The target is an HPt domain-containing protein from an unclassified Pseudoalteromonas.

Target sequence, which may cover only one domain: MSKTTQNTLNTEDETSLSYWITIFGSEQDAISVANVFYDTLNADLSGLVIAAEHKDLNKCEALLHKIKGSIMVVKIDHLRIKIETCEESISNKKQINNSVFTLIQELLMLNRSVKVWLD

Starting minibinder sequence: SLLEALARMMNYPNLKFHIKAIKVLLRRLKKTDDDEEFREFAEMIEYAIEFALEIMEEFREDDDDDDDDDDFDELFEELMKLAEKIKEAIKKR

Folding the sequences together gives this model.
């Protein structure tokens, strides 16, 4: 119970409001940045779902790169690594596999976690 | 003309995010006394600038490049200068 009950997202508290306050300096600034982050990631994920369903490799790579930029700014390293793995997989294998859809689910969960403390 | 540049940027929320993050992180950088925090914030700002510049280059490649966009070029140059200032500030610490 104890070691698995605090899984707010993926693995760490890095997606908590307190973590974002540590980065951006105040609750007001953290919420301000997180609102734009939430809207940005939502738009990029919506595009990524469509591109993946259409097997549009170039668009998937472009959207993954943009999502990586947002993730790197907020320093969520485990998601950055997963995004890079998906980018490499598409580049090497020239196809869309389940890892892209698994990553989409993880990123949607991140946005749900962020949304909880924006409300 | 600035309003036109901002209107075009509103269609690209990724650019908006990176500019927002840069502004907030710069305030943190200017107030921090801690060398480790300084390097961390500076690195985050550098990433945000790098991605913002990439996004802006995509705009130029998709647009008809024969049209001059002075406000766009000014923002691009300001981001380049800011990146240079950040690199110099890191070296002095």
């Amino acid at each position: 119970m104890s070691k698995t009950t605090q899984n707010t997202l993926n693995t760490e508290d890095e997606t908590s409001l307190s973590y974002w306050i540590t980065i951006f300096g105040s609750e007001q600034d953290a919420i301000s940045v997180a609102n734009v982050f939430y809207d940005t990631l939502n738009a990029d994920l919506s595009g990524l779902v469509i591109a993946a369903e259409h097997k549009d490799l170039n668009k998937c790579e472009a959207l993954l790169h943009k999502i990586k930029g947002s993730i790197m700014v907020v320093k969520i390293d485990h998601l950055r690594i997963k995004i890079e793995t998906c980018e490499e997989s598409i580049s090497n294998k020239k196809q869309i596999n389940n890892s892209v859809f698994t990553l989409i689910q993880e990123l949607l969960m991140l946005n749900r976690s962020v949304k909880v403390w924006l409300d | 003309s600035l309003l036109e540049a901002l209107a075009r940027m509103m269609n690209y929320p990724n650019l908006k995010f990176h500019i927002k993050a840069i502004k907030v992180l710069l305030r943190r950088l200017k107030k921090t006394d801690d060398d480790e925090e300084f390097r961390e914030f500076a690195e985050m700002i550098e990433y945000a600038i790098e991605f913002a510049l990439e996004i802006m280059e995509e705009f130029r490649e998709d647009d008809d490049d024969d049209d001059d966009d002075d406000d766009f070029d000014e923002l691009f140059e300001e981001l380049m200068k800011l990146a240079e200032k950040i690199k110099e500030a890191i070296k002095k610490r």

All structures and binding outcomes below were computed, and none was measured in an experiment.

## Step 1: L25M

L25M, in helix 1 of the binder, gave a predicted loss. Leucine had packed against target F24, and methionine did the same, so the contacts did not explain the difference. Methionine is more flexible and may have paid more to settle against the same ring. The starting sequence remained the working design.

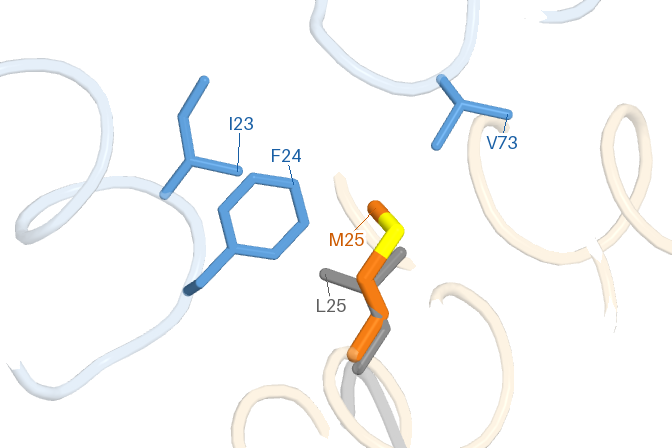
L25M near target I23, F24 and V73, with the old side chain in gray, the new one in orange and target residues in blue. In every panel, a dashed line is a polar contact in that particular model; the description keeps to bonds found in a majority of the models.

## Step 2: F51Q

With F51Q in helix 2, predicted affinity fell. The phenylalanine ring had lain across target H65, G69 and M72, whereas glutamine reached only G69. A glycine leaves an open patch on a helix, and a polar amide was probably a poorer cover for it than a hydrophobic side chain. The substitution was dropped.

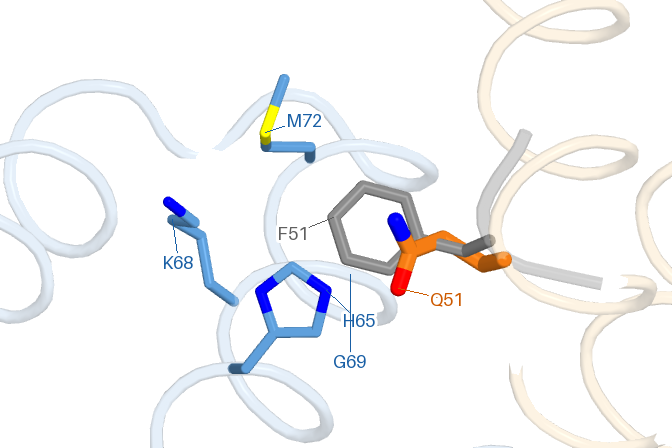
F51Q with target H65, K68, G69 and M72.

## Step 3: R28E+F41V+F51H

R28E+F41V+F51H produced a large predicted loss, and the variant could not be placed on the target with confidence. In helix 1, R28 had hydrogen-bonded to the backbone of target T22 and I23 and packed against F24 and G25. Glutamate cannot donate such bonds to backbone carbonyls. In helix 2, F41 had only grazed the target, while F51 had covered the patch around target G69. Losing the arginine was a plausible cause, but the blame could not be divided, and none of the three was kept.

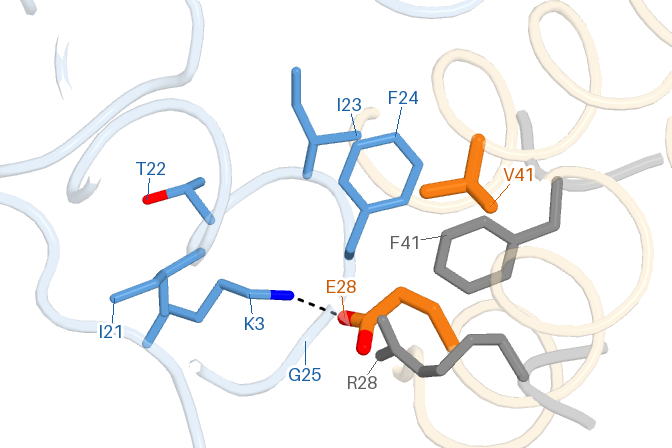
R28E and F41V with target K3 and the stretch from I21 to G25.

## Step 4: E40L

Predicted affinity rose with E40L in helix 2. Glutamate had formed a salt bridge with target K75. Leucine gave that up and packed against target T5, L9 and K75, while binder E37 gained a hydrogen bond to T5. Exposed salt bridges compete with water and often contribute little, so burying nonpolar surface, which the stem of a lysine also offers, was probably the better trade. E40L entered the working design.

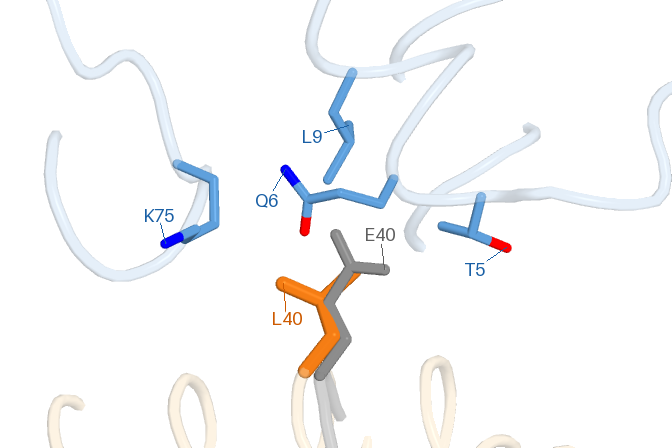
E40L among target T5, Q6, L9 and K75.

## Step 5: P13L

P13L, in helix 1, brought a predicted gain. Leucine preserved the backbone hydrogen bond to target T40 and also packed against that residue. Nearby, binder M10 settled against target A43 and L63, and binder N11 bonded to K66, although a few contacts elsewhere faded. Proline distorts helices, so its removal may have helped this segment seat itself. The substitution was carried forward.

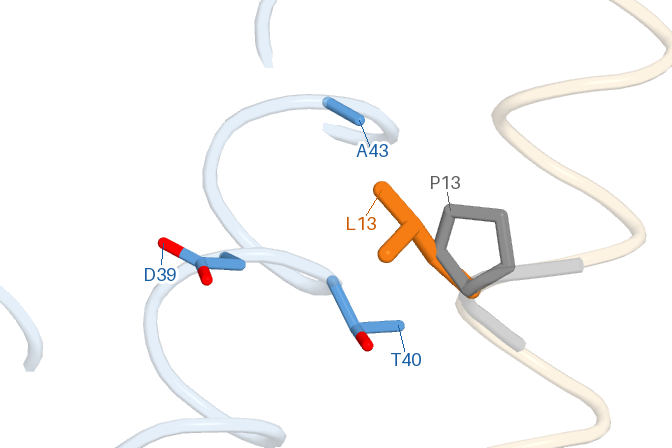
P13L beside target D39, T40 and A43.

## Step 6: E36D

E36D left predicted affinity essentially unchanged. The glutamate, early in helix 2, had no stable partner on the target, while aspartate packed against target S2 and hydrogen-bonded to it. Such a bond near a chain end may simply replace one with water. The working design kept E36.

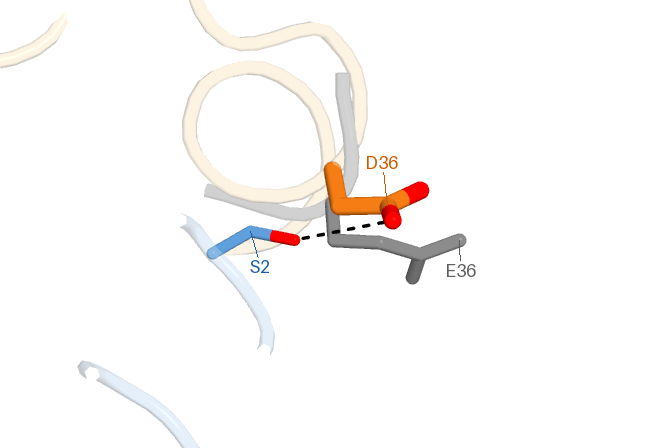
E36D next to target S2.

## Step 7: R27L+E37R+A48E

The predicted effect of R27L+E37R+A48E was strongly negative. In helix 1, leucine gave up the salt bridge from R27 to target D29 and found nothing in return. In helix 2, arginine lost the hydrogen bond and packing that E37 had made with target T5, and only brushed T22. Glutamate at binder position 48 pressed a charge against hydrophobic target V73, which alanine had hardly reached. Any of these could have contributed, and all were discarded.

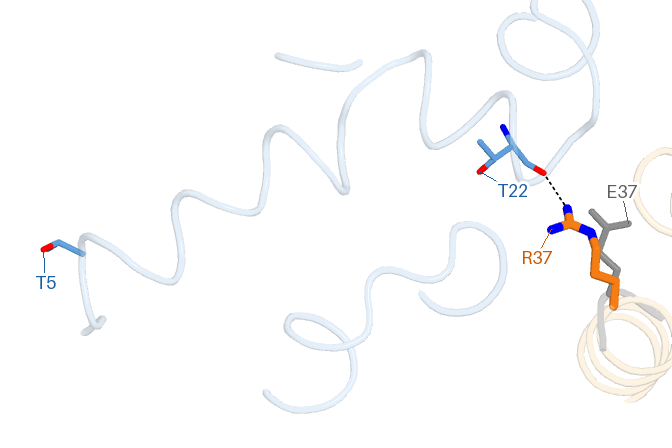
E37R with target T5 and T22.

## Step 8: M10I+F51L+E58D

The variant carrying M10I+F51L+E58D was expected to be a stronger binder. In helix 1, isoleucine retained methionine's packing on target A43 and L63 and extended it to D44 and K66. Helix 2 gave contacts up: L51 only skimmed the surface that phenylalanine had covered, and the shorter D58 lost the salt bridge to target K66. Elsewhere, binder L3 reached target I50 and binder E43 paired with K75.

The wider packing at position 10 was an attractive explanation, but no substitution was tested alone against the previous design. All three joined the working design.

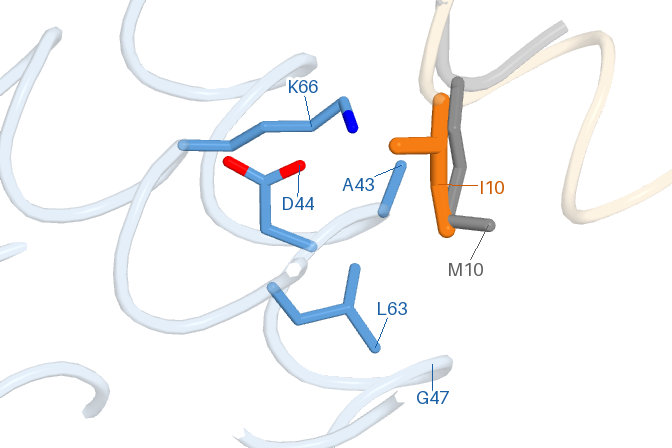
M10I with target A43, D44, G47, L63 and K66.

## Step 9: L6F

L6F, near the start of helix 1, made no clear difference to predicted affinity. Leucine had sat at the fringe of the interface, and the larger ring packed on target S46 and G47. However, binder L3 lost target I50 and binder I10 lost D44, so the new packing may have been offset. L6 stayed.

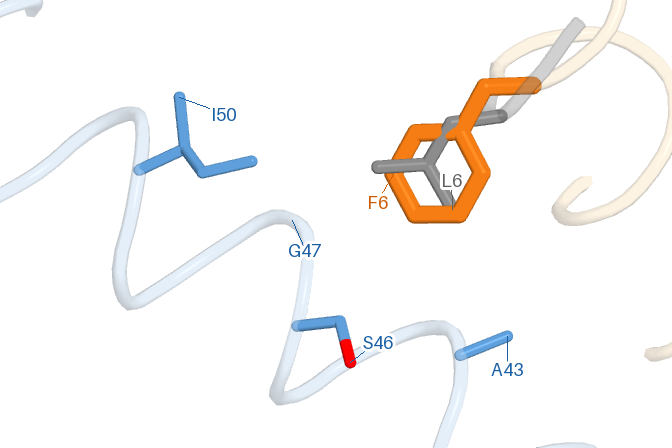
L6F facing target A43, S46, G47 and I50.

## Step 10: M9L

The predicted effect of M9L was neutral. Both side chains at this helix 1 position made only glancing contact with target A43, so exchanging one hydrophobic residue for another had little to act on. The working design was unchanged.

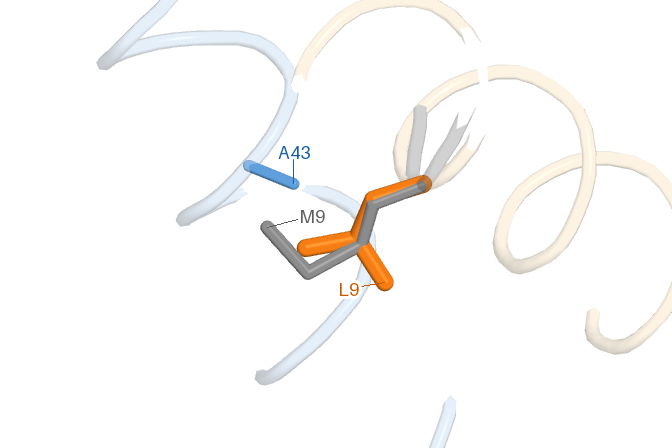
M9L near target A43.

## Step 11: M44Q

Predicted affinity held level with M44Q in helix 2. Methionine had packed against target I23 and K75. Glutamine kept K75, lost I23 and hydrogen-bonded to the backbone of target V73, while binder D34 and E37 lost contact with target S2. The polar bond may have roughly repaid the lost packing. M44 was retained.

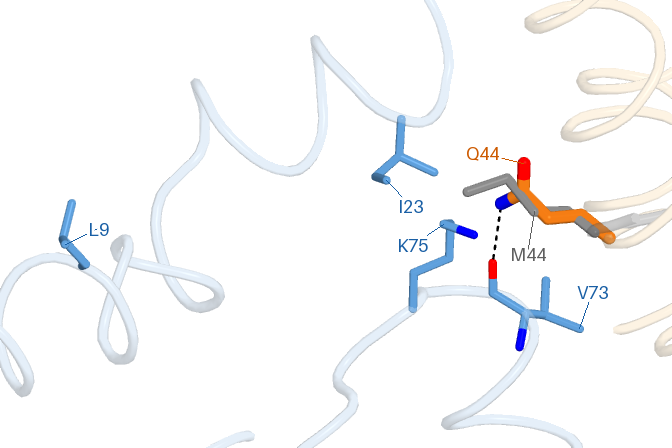
M44Q with target L9, I23, V73 and K75.

## Step 12: E36D

E36D, tried on the newer working design, again gave neither a predicted gain nor a loss. Glutamate had just brushed target S2, and aspartate made no lasting contact. The hydrogen bond of step 6 did not recur, which suggested it had been incidental. The substitution was not adopted.

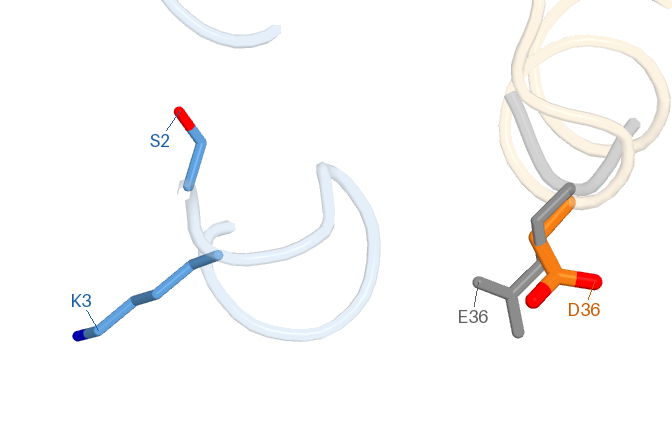
E36D near target S2 and K3.

## Step 13: D65P

D65P had no appreciable effect on predicted affinity. The position lay in an acidic loop of the binder, where neither residue engaged the target. Loops generally accommodate proline more readily than helices do. The working design kept the aspartate.

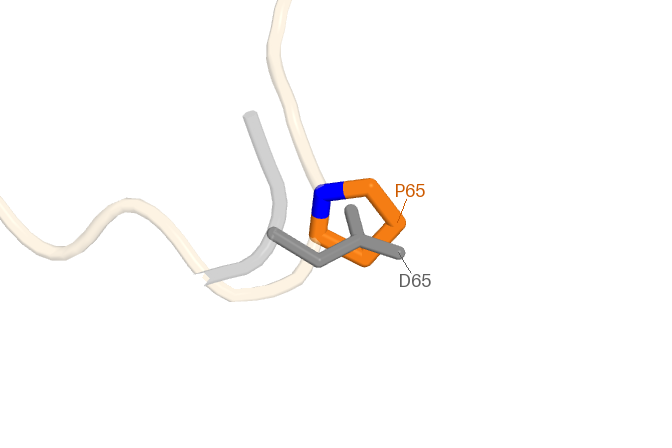
D65P, with no target residue close enough to be drawn.

## Step 14: F17A

Predicted affinity fell sharply with F17A in helix 1. Phenylalanine had filled a largely hydrophobic pocket between two target helices, lined by V33, V36, F37, T40, S70 and V73. Alanine reached only V36, and binder L3, L13 and K16 also lost contacts. A methyl group could not fill that space, and the ring had apparently anchored the surrounding helix as well. F17 was retained.

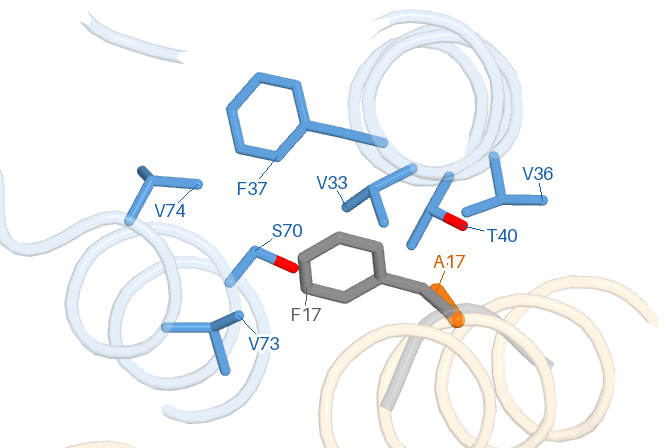
F17A with target V33, V36, F37, T40, S70, V73 and V74.

## Step 15: I10L

I10L was expected to make a weaker binder. Isoleucine had packed on target A43, D44, L63 and K66, while leucine held only A43. Binder N11 regained its bond to target K66, but binder L3, L13 and K16 lost packing. Because the two side chains are isomers, shape was the likely cause: branching close to the backbone seemed to suit this site. The working design kept I10.

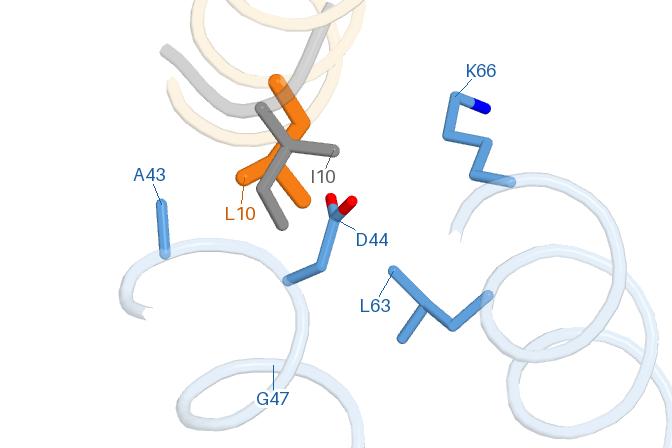
I10L with target A43, D44, G47, L63 and K66.

## Step 16: F17K

F17K led to a large predicted loss, with no reliable binding arrangement found. Lysine is long enough to enter the pocket around target F37 and V73, but would bring a charge into mostly nonpolar surroundings and lacks the ring's broad face. Together with step 14, this suggested that the site needed both bulk and hydrophobicity. The substitution was rejected.

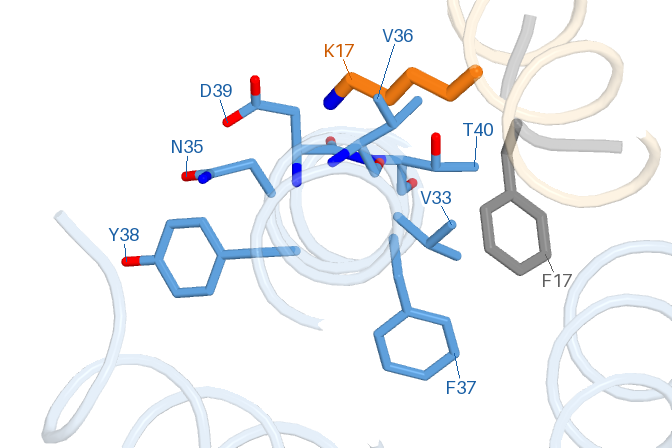
F17K laid onto the pose of the working design, with target V33 and the stretch from N35 to T40.

## Step 17: E36D+E37L+M44Q

With E36D+E37L+M44Q, all in helix 2, predicted affinity stayed about where it was. Binder position 36 still only grazed target S2. L37 packed on target S2 and T5 as glutamate had, without the hydrogen bond to T5, and Q44 again traded target I23 for a bond to the V73 backbone. Since E36D and M44Q had each been neutral alone, the bond from E37 was probably dispensable. None was carried forward.

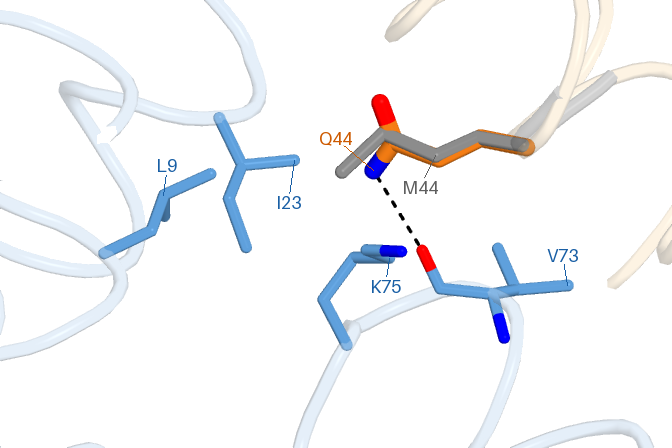
M44Q, one of this step's substitutions, with target L9, I23, V73 and K75.

## Step 18: A7D

No clear predicted change followed A7D in helix 1. Alanine had not engaged the target, and aspartate formed a salt bridge with target K59. An exposed ion pair at the rim may have earned too little to outweigh the cost of shedding water and of placing aspartate in a helix. A7 stayed.

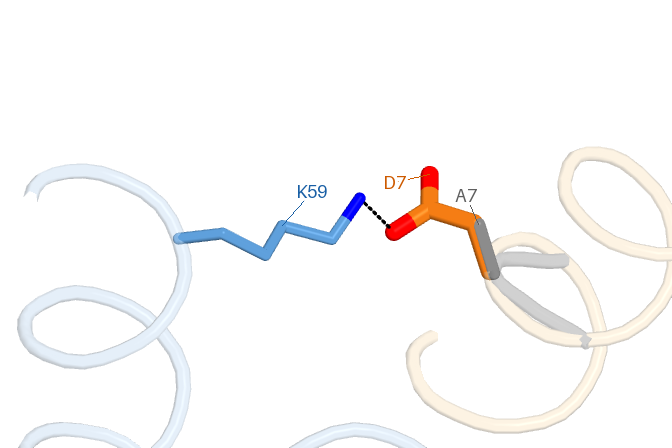
A7D beside target K59.

## The final design

The best design overall was the one reached in step 8, carrying M10I+P13L+E40L+F51L+E58D. It was expected to be a much stronger binder than the starting sequence, and its interface was modelled with confidence.

Final sequence: SLLEALARMINYLNLKFHIKAIKVLLRRLKKTDDDEEFRLFAEMIEYAIELALEIMEDFREDDDDDDDDDDFDELFEELMKLAEKIKEAIKKR

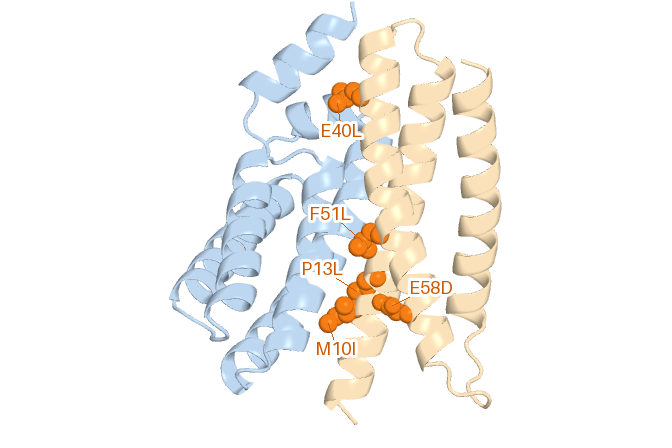
The whole final complex, with the target in pale blue, the binder in pale orange and the side chains that differ from the start as orange spheres.

## What this target wants from a binder

The predictions favored an interface built around helix 1. Binder position 17 needed a large hydrophobic side chain, here phenylalanine, in the pocket around target F37 and V73. Isoleucine was preferred to leucine at binder position 10, against target A43 and L63, and leucine to proline at 13, against target T40. Leucine also did better than methionine at binder position 25, on target F24.

The models retained polar links from binder N14 to target D44, K20 to target S32, R27 to target D29, and R28 to the backbone of target T22 and I23. Keeping them would be prudent, although the arginines were changed only in combinations and the other two never.

On helix 2, the predictions favored leucine over glutamate at binder position 40, beside target L9 and K75. Binder position 44 accepted methionine or glutamine. At binder position 51, glutamine was unfavorable, while leucine was accommodated alongside other substitutions.

The predictions argued most strongly against shrinking or charging the anchor at position 17. They also gave little reason to chase extra contacts at the rim, where new interactions with target S2, S46, G47 or K59 left predicted affinity about the same.